The target is a DUF6968 domain-containing protein from Neisseriaceae: MAEKLNIDTAIAYRTLELAGNPKEQVNIFIGKPEKLHEEEWVCPYRIVGAGKDINFQIHALDGIQTLQLIWKVIDGTLAGANLALCWPGGDPFAGFAEEY

The starting design is an 84-residue minibinder: HRPKPKSEMRFGREGDLSVVVVEFEDHAELARILARLVREAFGGLAEVEHDGNVVTVRLRERHVSRLIEFIASEAYRHMAKAAQ

The site on the target combines strand residues, including Glu40, Ile54, Phe56, Ile58, His59 and Ala60, with a helical face running from Gln65 to Ala81. The binder's first strand pairs with the target through backbone hydrogen bonds from binder Met9 and Phe11 to target His59. Its second helix lies along the helical face and reaches across to target Ile54 and Phe56.

Every structure and binding outcome here comes from computation, and none from measurement. Each mutant is made from the running best, initially the starting design, and compared with it.

What does isoleucine in place of binder Glu8 do to binding? Nothing notable; predicted binding holds steady, and the running best is unchanged. On the first strand, glutamate both rests against target His59 and hydrogen-bonds to it. Isoleucine keeps only the packing, which suggests that this side-chain hydrogen bond is dispensable.

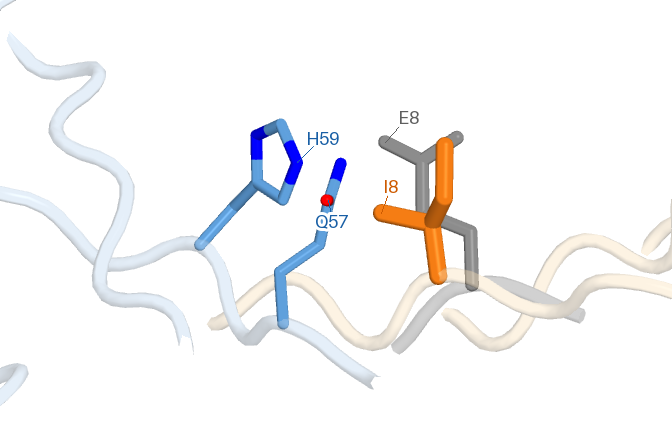
Isoleucine (orange) in place of binder Glu8 (gray), with target Gln57 and His59 (blue). The close-ups each come from a single predicted structure, whose polar contacts are dashed; some don't hold up in repeat predictions, and the text doesn't count them.

Does serine in place of binder Arg10 make the binder stick better? No, predicted binding is worse, so arginine stays. This first-strand residue forms a salt bridge with target Glu40 and leans on target His59. The mutant cannot be placed reliably on the target, but serine is plausibly too short to supply either contact.

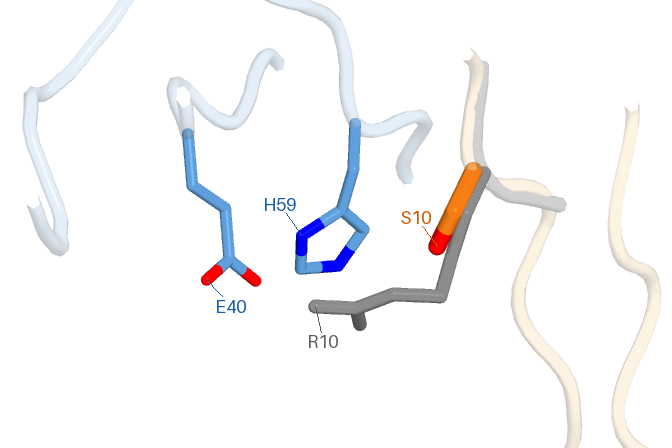
Serine in place of binder Arg10, with target Glu40 and His59.

Would aspartate in place of binder Ser65 disrupt binding? Yes, it is predicted to, and the mutation is dropped. Serine sits on the second helix against target Lys72, where a negative charge might seem welcome. The mutant's position on the target is uncertain, and the contacts do not explain the loss.

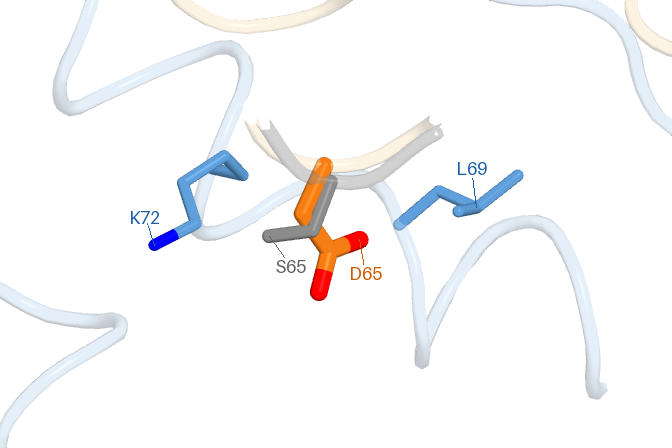
Aspartate in place of binder Ser65, with target Leu69 and Lys72.

What does phenylalanine in place of binder Ile68 do? It weakens predicted binding and is set aside. From the second helix, isoleucine nestles against target Leu69, Lys72 and Val73. A rigid aromatic ring may be too bulky between these helices, though there is no dependable model of the mutant complex to confirm it.

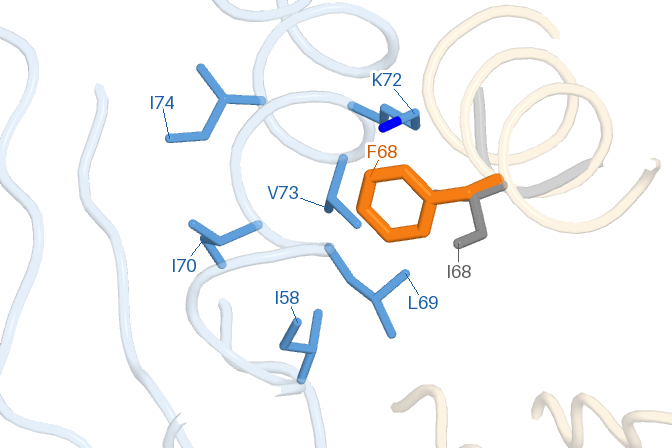
Phenylalanine in place of binder Ile68, overlaid on the earlier design's pose, with target Ile58, Leu69, Ile70, Lys72, Val73 and Ile74.

Does leucine in place of binder Ala72 improve binding? No, computed binding worsens, and alanine remains. Its methyl group on the second helix meets target Val73 and Gly76. Glycine lets a neighboring helix approach closely, so leucine probably lacks room, although its own contacts are unresolved.

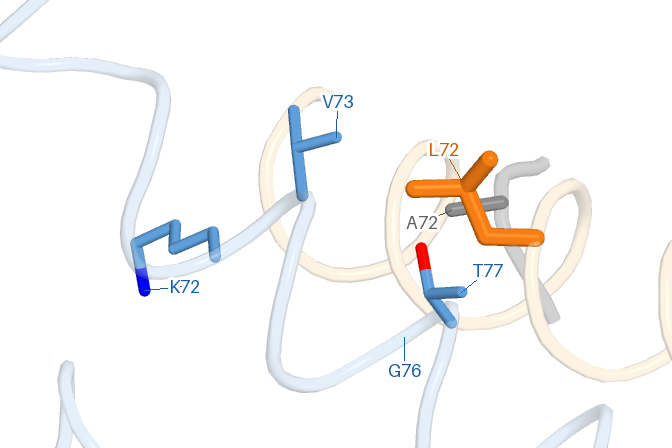
Leucine in place of binder Ala72, with target Lys72, Val73, Gly76 and Thr77.

Would leucine in place of binder Met9 disturb binding? Yes, modelled binding suffers, so methionine is kept. This strand residue makes a backbone hydrogen bond with target His59, which leucine could also make in principle. No trustworthy arrangement emerges for the mutant; one possibility is that a branched side chain fits less easily than flexible methionine.

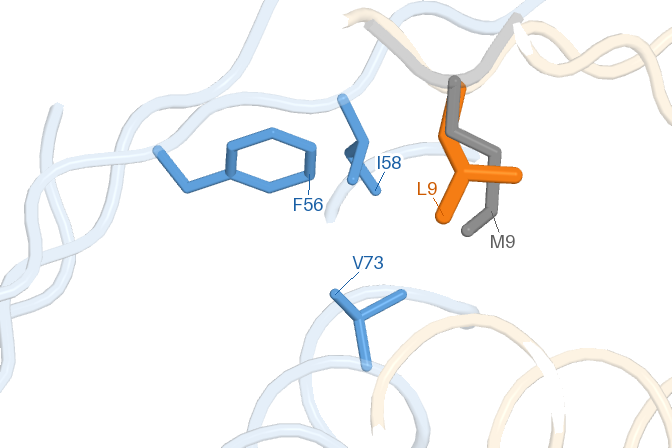
Leucine in place of binder Met9, with target Phe56, Ile58 and Val73.

How does tryptophan in place of binder Met79 affect binding? It is predicted to weaken it and is not carried forward. Methionine, late in the second helix, lies against target Phe56. Where tryptophan would settle is unclear, but its large, stiff rings may adapt poorly to that surface.

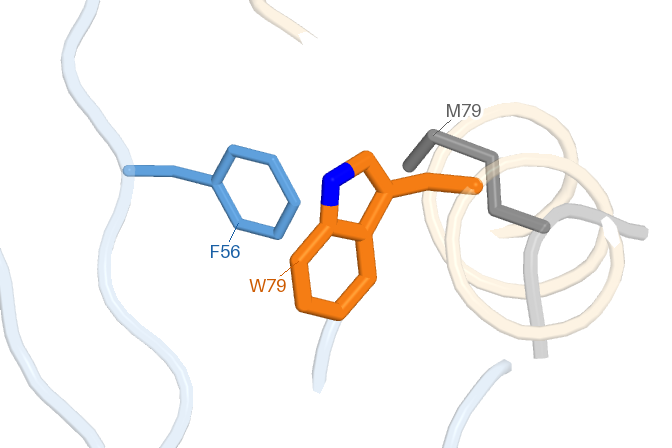
Tryptophan in place of binder Met79, with target Phe56.

Does arginine in place of binder Ala72 give a tighter hold? No, predicted binding is far worse, and alanine again stays. The mutant has no reliable placement to compare with alanine's fit against target Val73 and Gly76. Together with the leucine result, this suggests a tight space, where burying a charge could add to the cost of bulk.

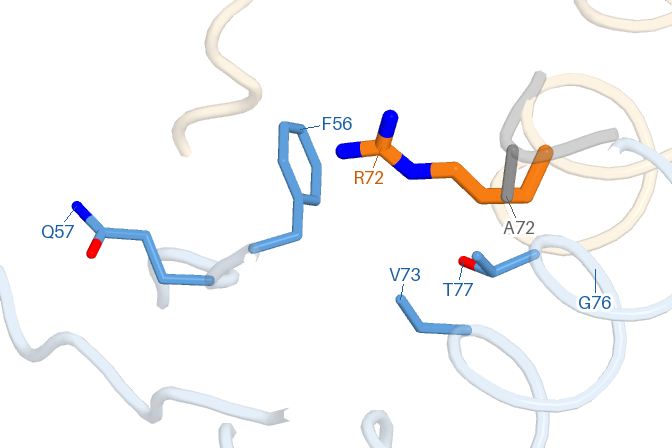
Arginine in place of binder Ala72, with target Phe56, Gln57, Val73, Gly76 and Thr77.

Would lysine in place of binder Ser73 disrupt binding? No, it enhances predicted binding, and this mutant becomes the running best. Serine on the second helix touches only target Gly76, whereas lysine also reaches target Ala79 and Gly80. Its long hydrocarbon stem probably helps by covering these small residues. Elsewhere, binder Glu69 gains contact with target Lys72, and binder Phe11 trades target Ile58 for Gln65.

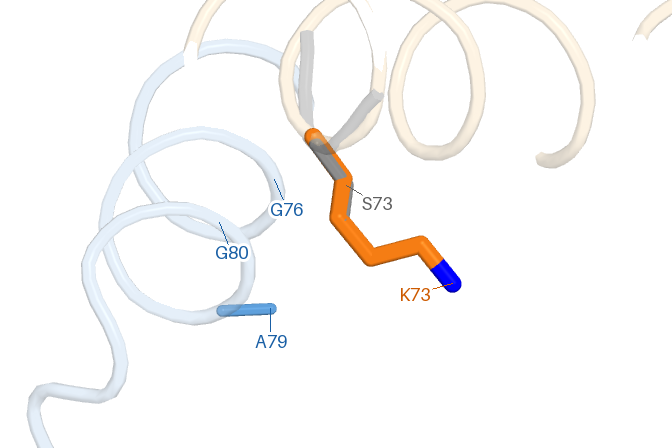
Lysine in place of binder Ser73, with target Gly76, Ala79 and Gly80.

What does leucine in place of binder Val64 do to binding? It strengthens computed binding and joins the running best. Valine on the second helix has no consistent contact with the target, while leucine just grazes target Leu69. Binder Glu69 also stops packing against target Asp75. Such small shifts leave the cause uncertain, though leucine's longer reach and greater preference for helices may contribute.

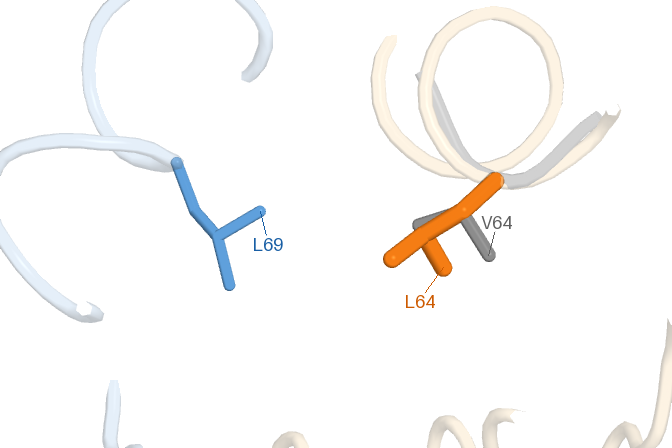
Leucine in place of binder Val64, with target Leu69.

Does leucine in place of binder Tyr76 help the binder stick? No, predicted binding falls, and tyrosine is retained. From the second helix, its ring spans the target's strand residues Ile54 and Phe56 and helical residues Thr77, Gly80 and Ala81. Leucine keeps only the helical contacts. Losing that span is the likely cost, despite new packing of binder Arg77 against target Gly80.

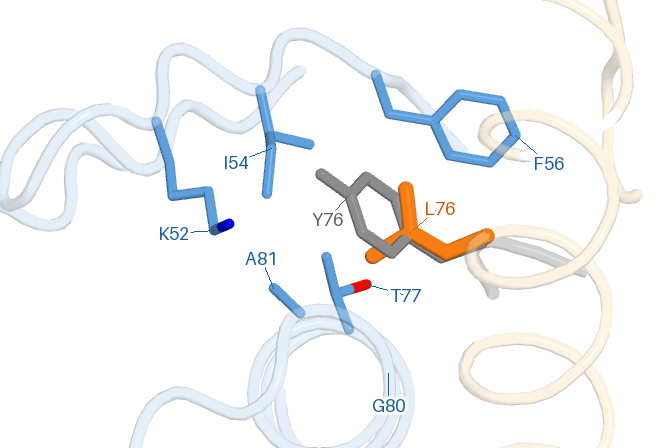
Leucine in place of binder Tyr76, with target Lys52, Ile54, Phe56, Thr77, Gly80 and Ala81.

Would tyrosine in place of binder Met9 harm binding? Yes, modelled binding is far weaker, and the mutation is discarded. Tyrosine preserves the backbone hydrogen bond to target His59 and adds packing against target Ile58 and Val73, but binder Arg13 loses touch with target Leu61. Accommodating the ring may shift the strand, so added contacts need not mean a better fit.

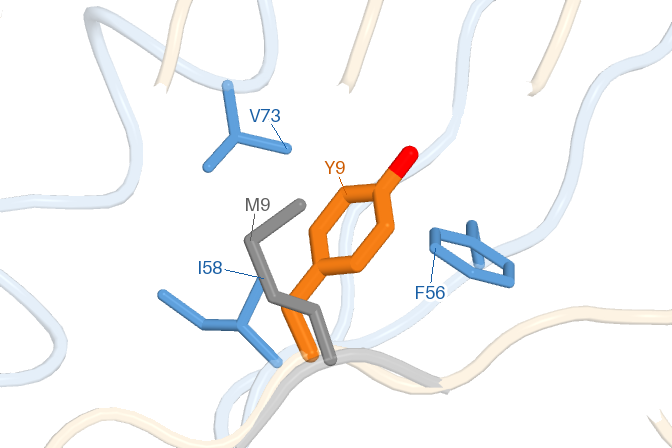
Tyrosine in place of binder Met9, with target Phe56, Ile58 and Val73.

What happens with histidine in place of binder Arg10? Predicted binding holds steady, and the running best keeps arginine. Histidine gives up the salt bridge to target Glu40 but still lies against target His59. Set beside the serine mutant, this suggests that packing matters more here than the charge pair.

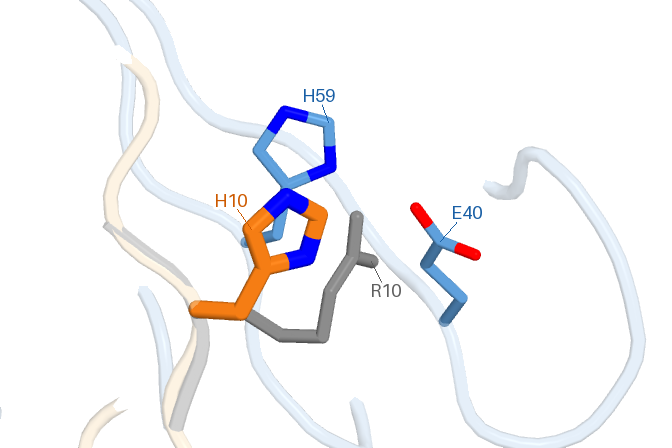
Histidine in place of binder Arg10, with target Glu40 and His59.

Does valine in place of binder Phe11 make the binder stick better? Yes, predicted binding improves greatly, giving a new running best. Both residues hydrogen-bond through the backbone to target His59 and contact target Ala60 and Leu69. Elsewhere, binder Leu64 now rests firmly on target Leu69 and binder Arg10 packs against target Glu40. Binder Glu8 also nears the like-charged Glu40, and binder Ile68 loses target Lys72. Valine is compact and favors strands, so it may let the whole interface seat better, though its own contacts do not explain so large a gain.

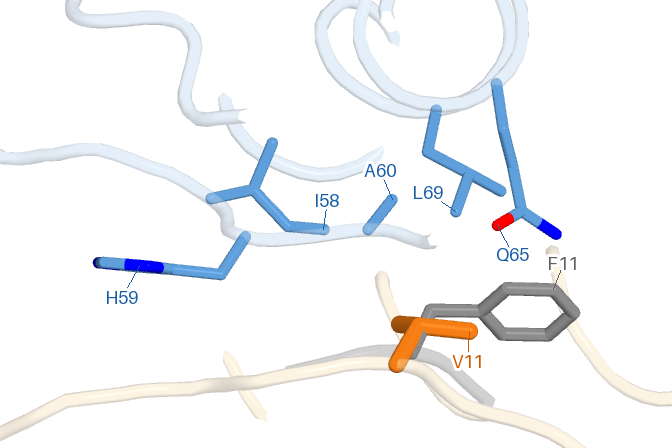
Valine in place of binder Phe11, with target Ile58, His59, Ala60, Gln65 and Leu69.

Would glycine in place of binder Ser65 disrupt binding? No, computed binding looks undisturbed, and serine stays. Serine's contact with target Lys72 fades to a light brush with glycine. That contact therefore seems to contribute little, and the earlier loss with aspartate more likely reflects something aspartate introduces.

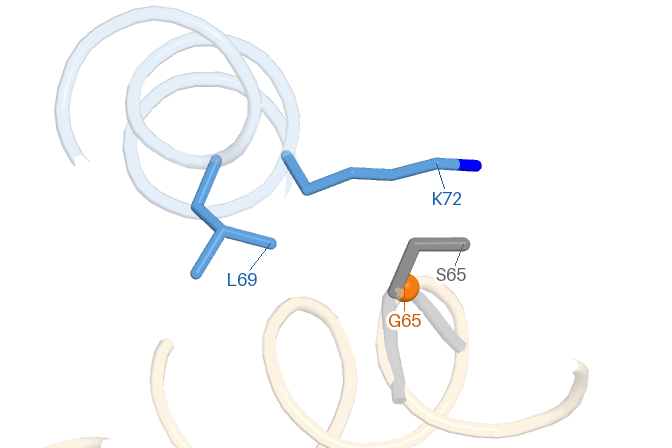
Glycine in place of binder Ser65, with target Leu69 and Lys72.

What does methionine in place of binder Lys4 do to binding? It strengthens predicted binding and is carried into the running best. Lysine, in the loop before the first strand, has no lasting contact with the target. Methionine settles against target Phe56, plausibly giving that ring more nonpolar cover. Meanwhile, target Ile58 gains contact with binder Met9 and loses it with binder Ile68.

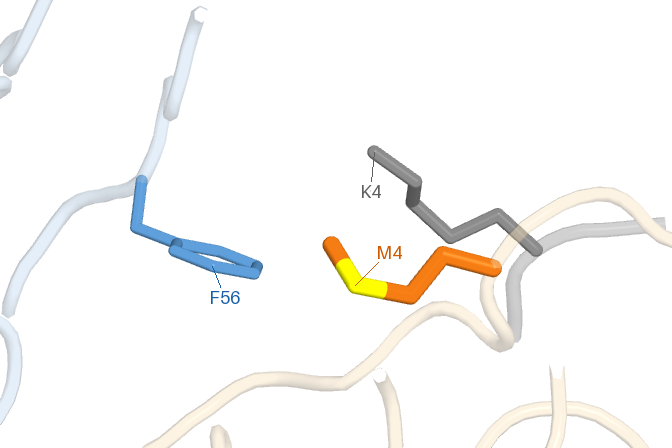
Methionine in place of binder Lys4, with target Phe56.

Does leucine in place of binder Arg10 improve binding? No, modelled binding stays roughly where it was, and leucine is not adopted. In the running best, arginine packs against target Glu40 and His59, and leucine does the same without a charge. Binder Glu8 loses both its contact with His59 and its closeness to Glu40, changes that may offset each other.

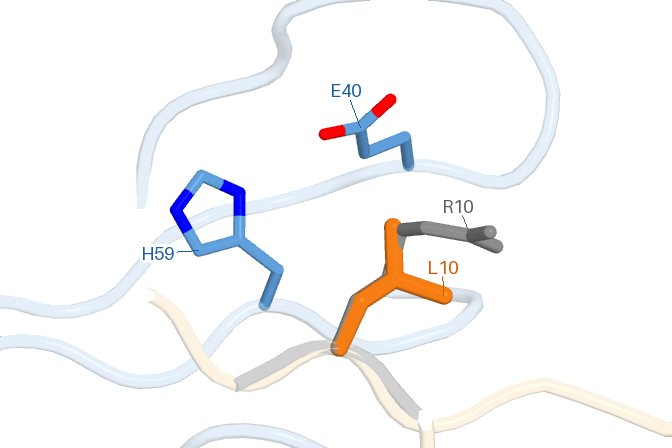
Leucine in place of binder Arg10, with target Glu40 and His59.

Would glycine in place of binder Arg13 upset binding? No, predicted binding is about the same, and the running best stands. By now this first-strand arginine only skims target Leu61, as does glycine, so the long side chain appears to add little.

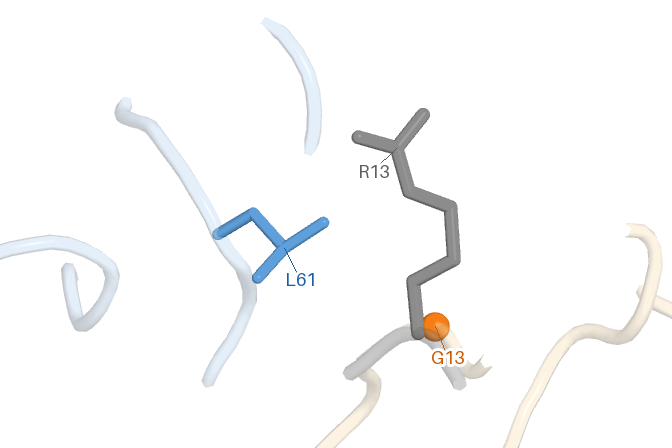
Glycine in place of binder Arg13, with target Leu61.

What does lysine in place of binder Arg10 do? Nothing notable in predicted binding, so arginine remains. Lysine keeps the packing against target Glu40 and His59 and adds a salt bridge to Glu40. The bridge brings no clear benefit, perhaps because water competes for both charges.

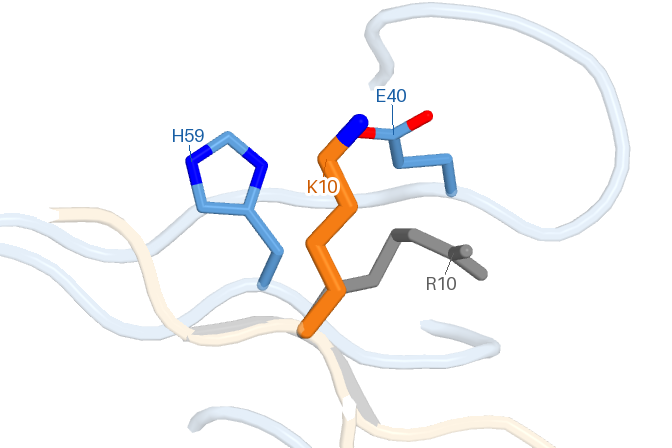
Lysine in place of binder Arg10, with target Glu40 and His59.

The best design overall carries methionine in place of Lys4, valine in place of Phe11, leucine in place of Val64 and lysine in place of Ser73. It is predicted to bind far better than the start, and its interface is modelled with confidence.

Its sequence is: HRPMPKSEMRVGREGDLSVVVVEFEDHAELARILARLVREAFGGLAEVEHDGNVVTVRLRERHLSRLIEFIAKEAYRHMAKAAQ

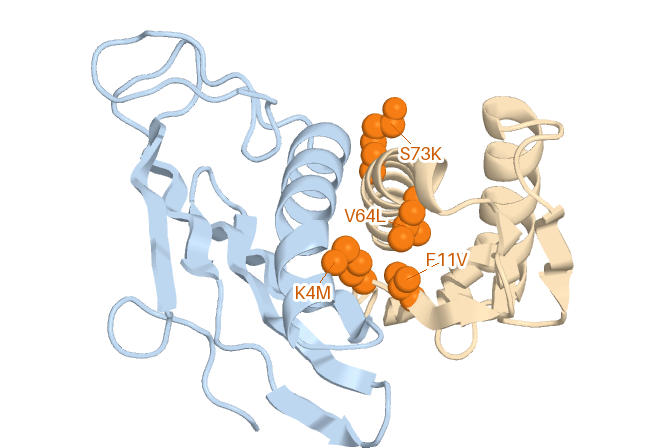
The final complex, with the target pale blue, the binder pale orange and the side chains that differ from the start as orange spheres.

Against this target, the predictions favor a binder strand whose backbone pairs with target His59 at binder positions 9 and 11. They prefer flexible methionine at 9 to leucine or tyrosine, and compact valine at 11 to phenylalanine. Position 10 appears to need enough side chain to rest on His59, charged or not: arginine, histidine, leucine and lysine all serve, while serine falls short. In the preceding loop, methionine at 4 is favored beside target Phe56.

On the binder's helix, the predictions favor leucine at 64 against target Leu69, isoleucine at 68 against target Val73, and small alanine at 72 facing target Gly76. They also favor long lysine at 73 over target Ala79 and Gly80, tyrosine at 76 spanning the target's strand and helix, and methionine at 79 on target Phe56. Binder positions 8 and 13 tolerate the mutations tried. The helix choices they disfavor are aspartate at 65, leucine at 76, and extra bulk at 68, 72 or 79, above all arginine at 72.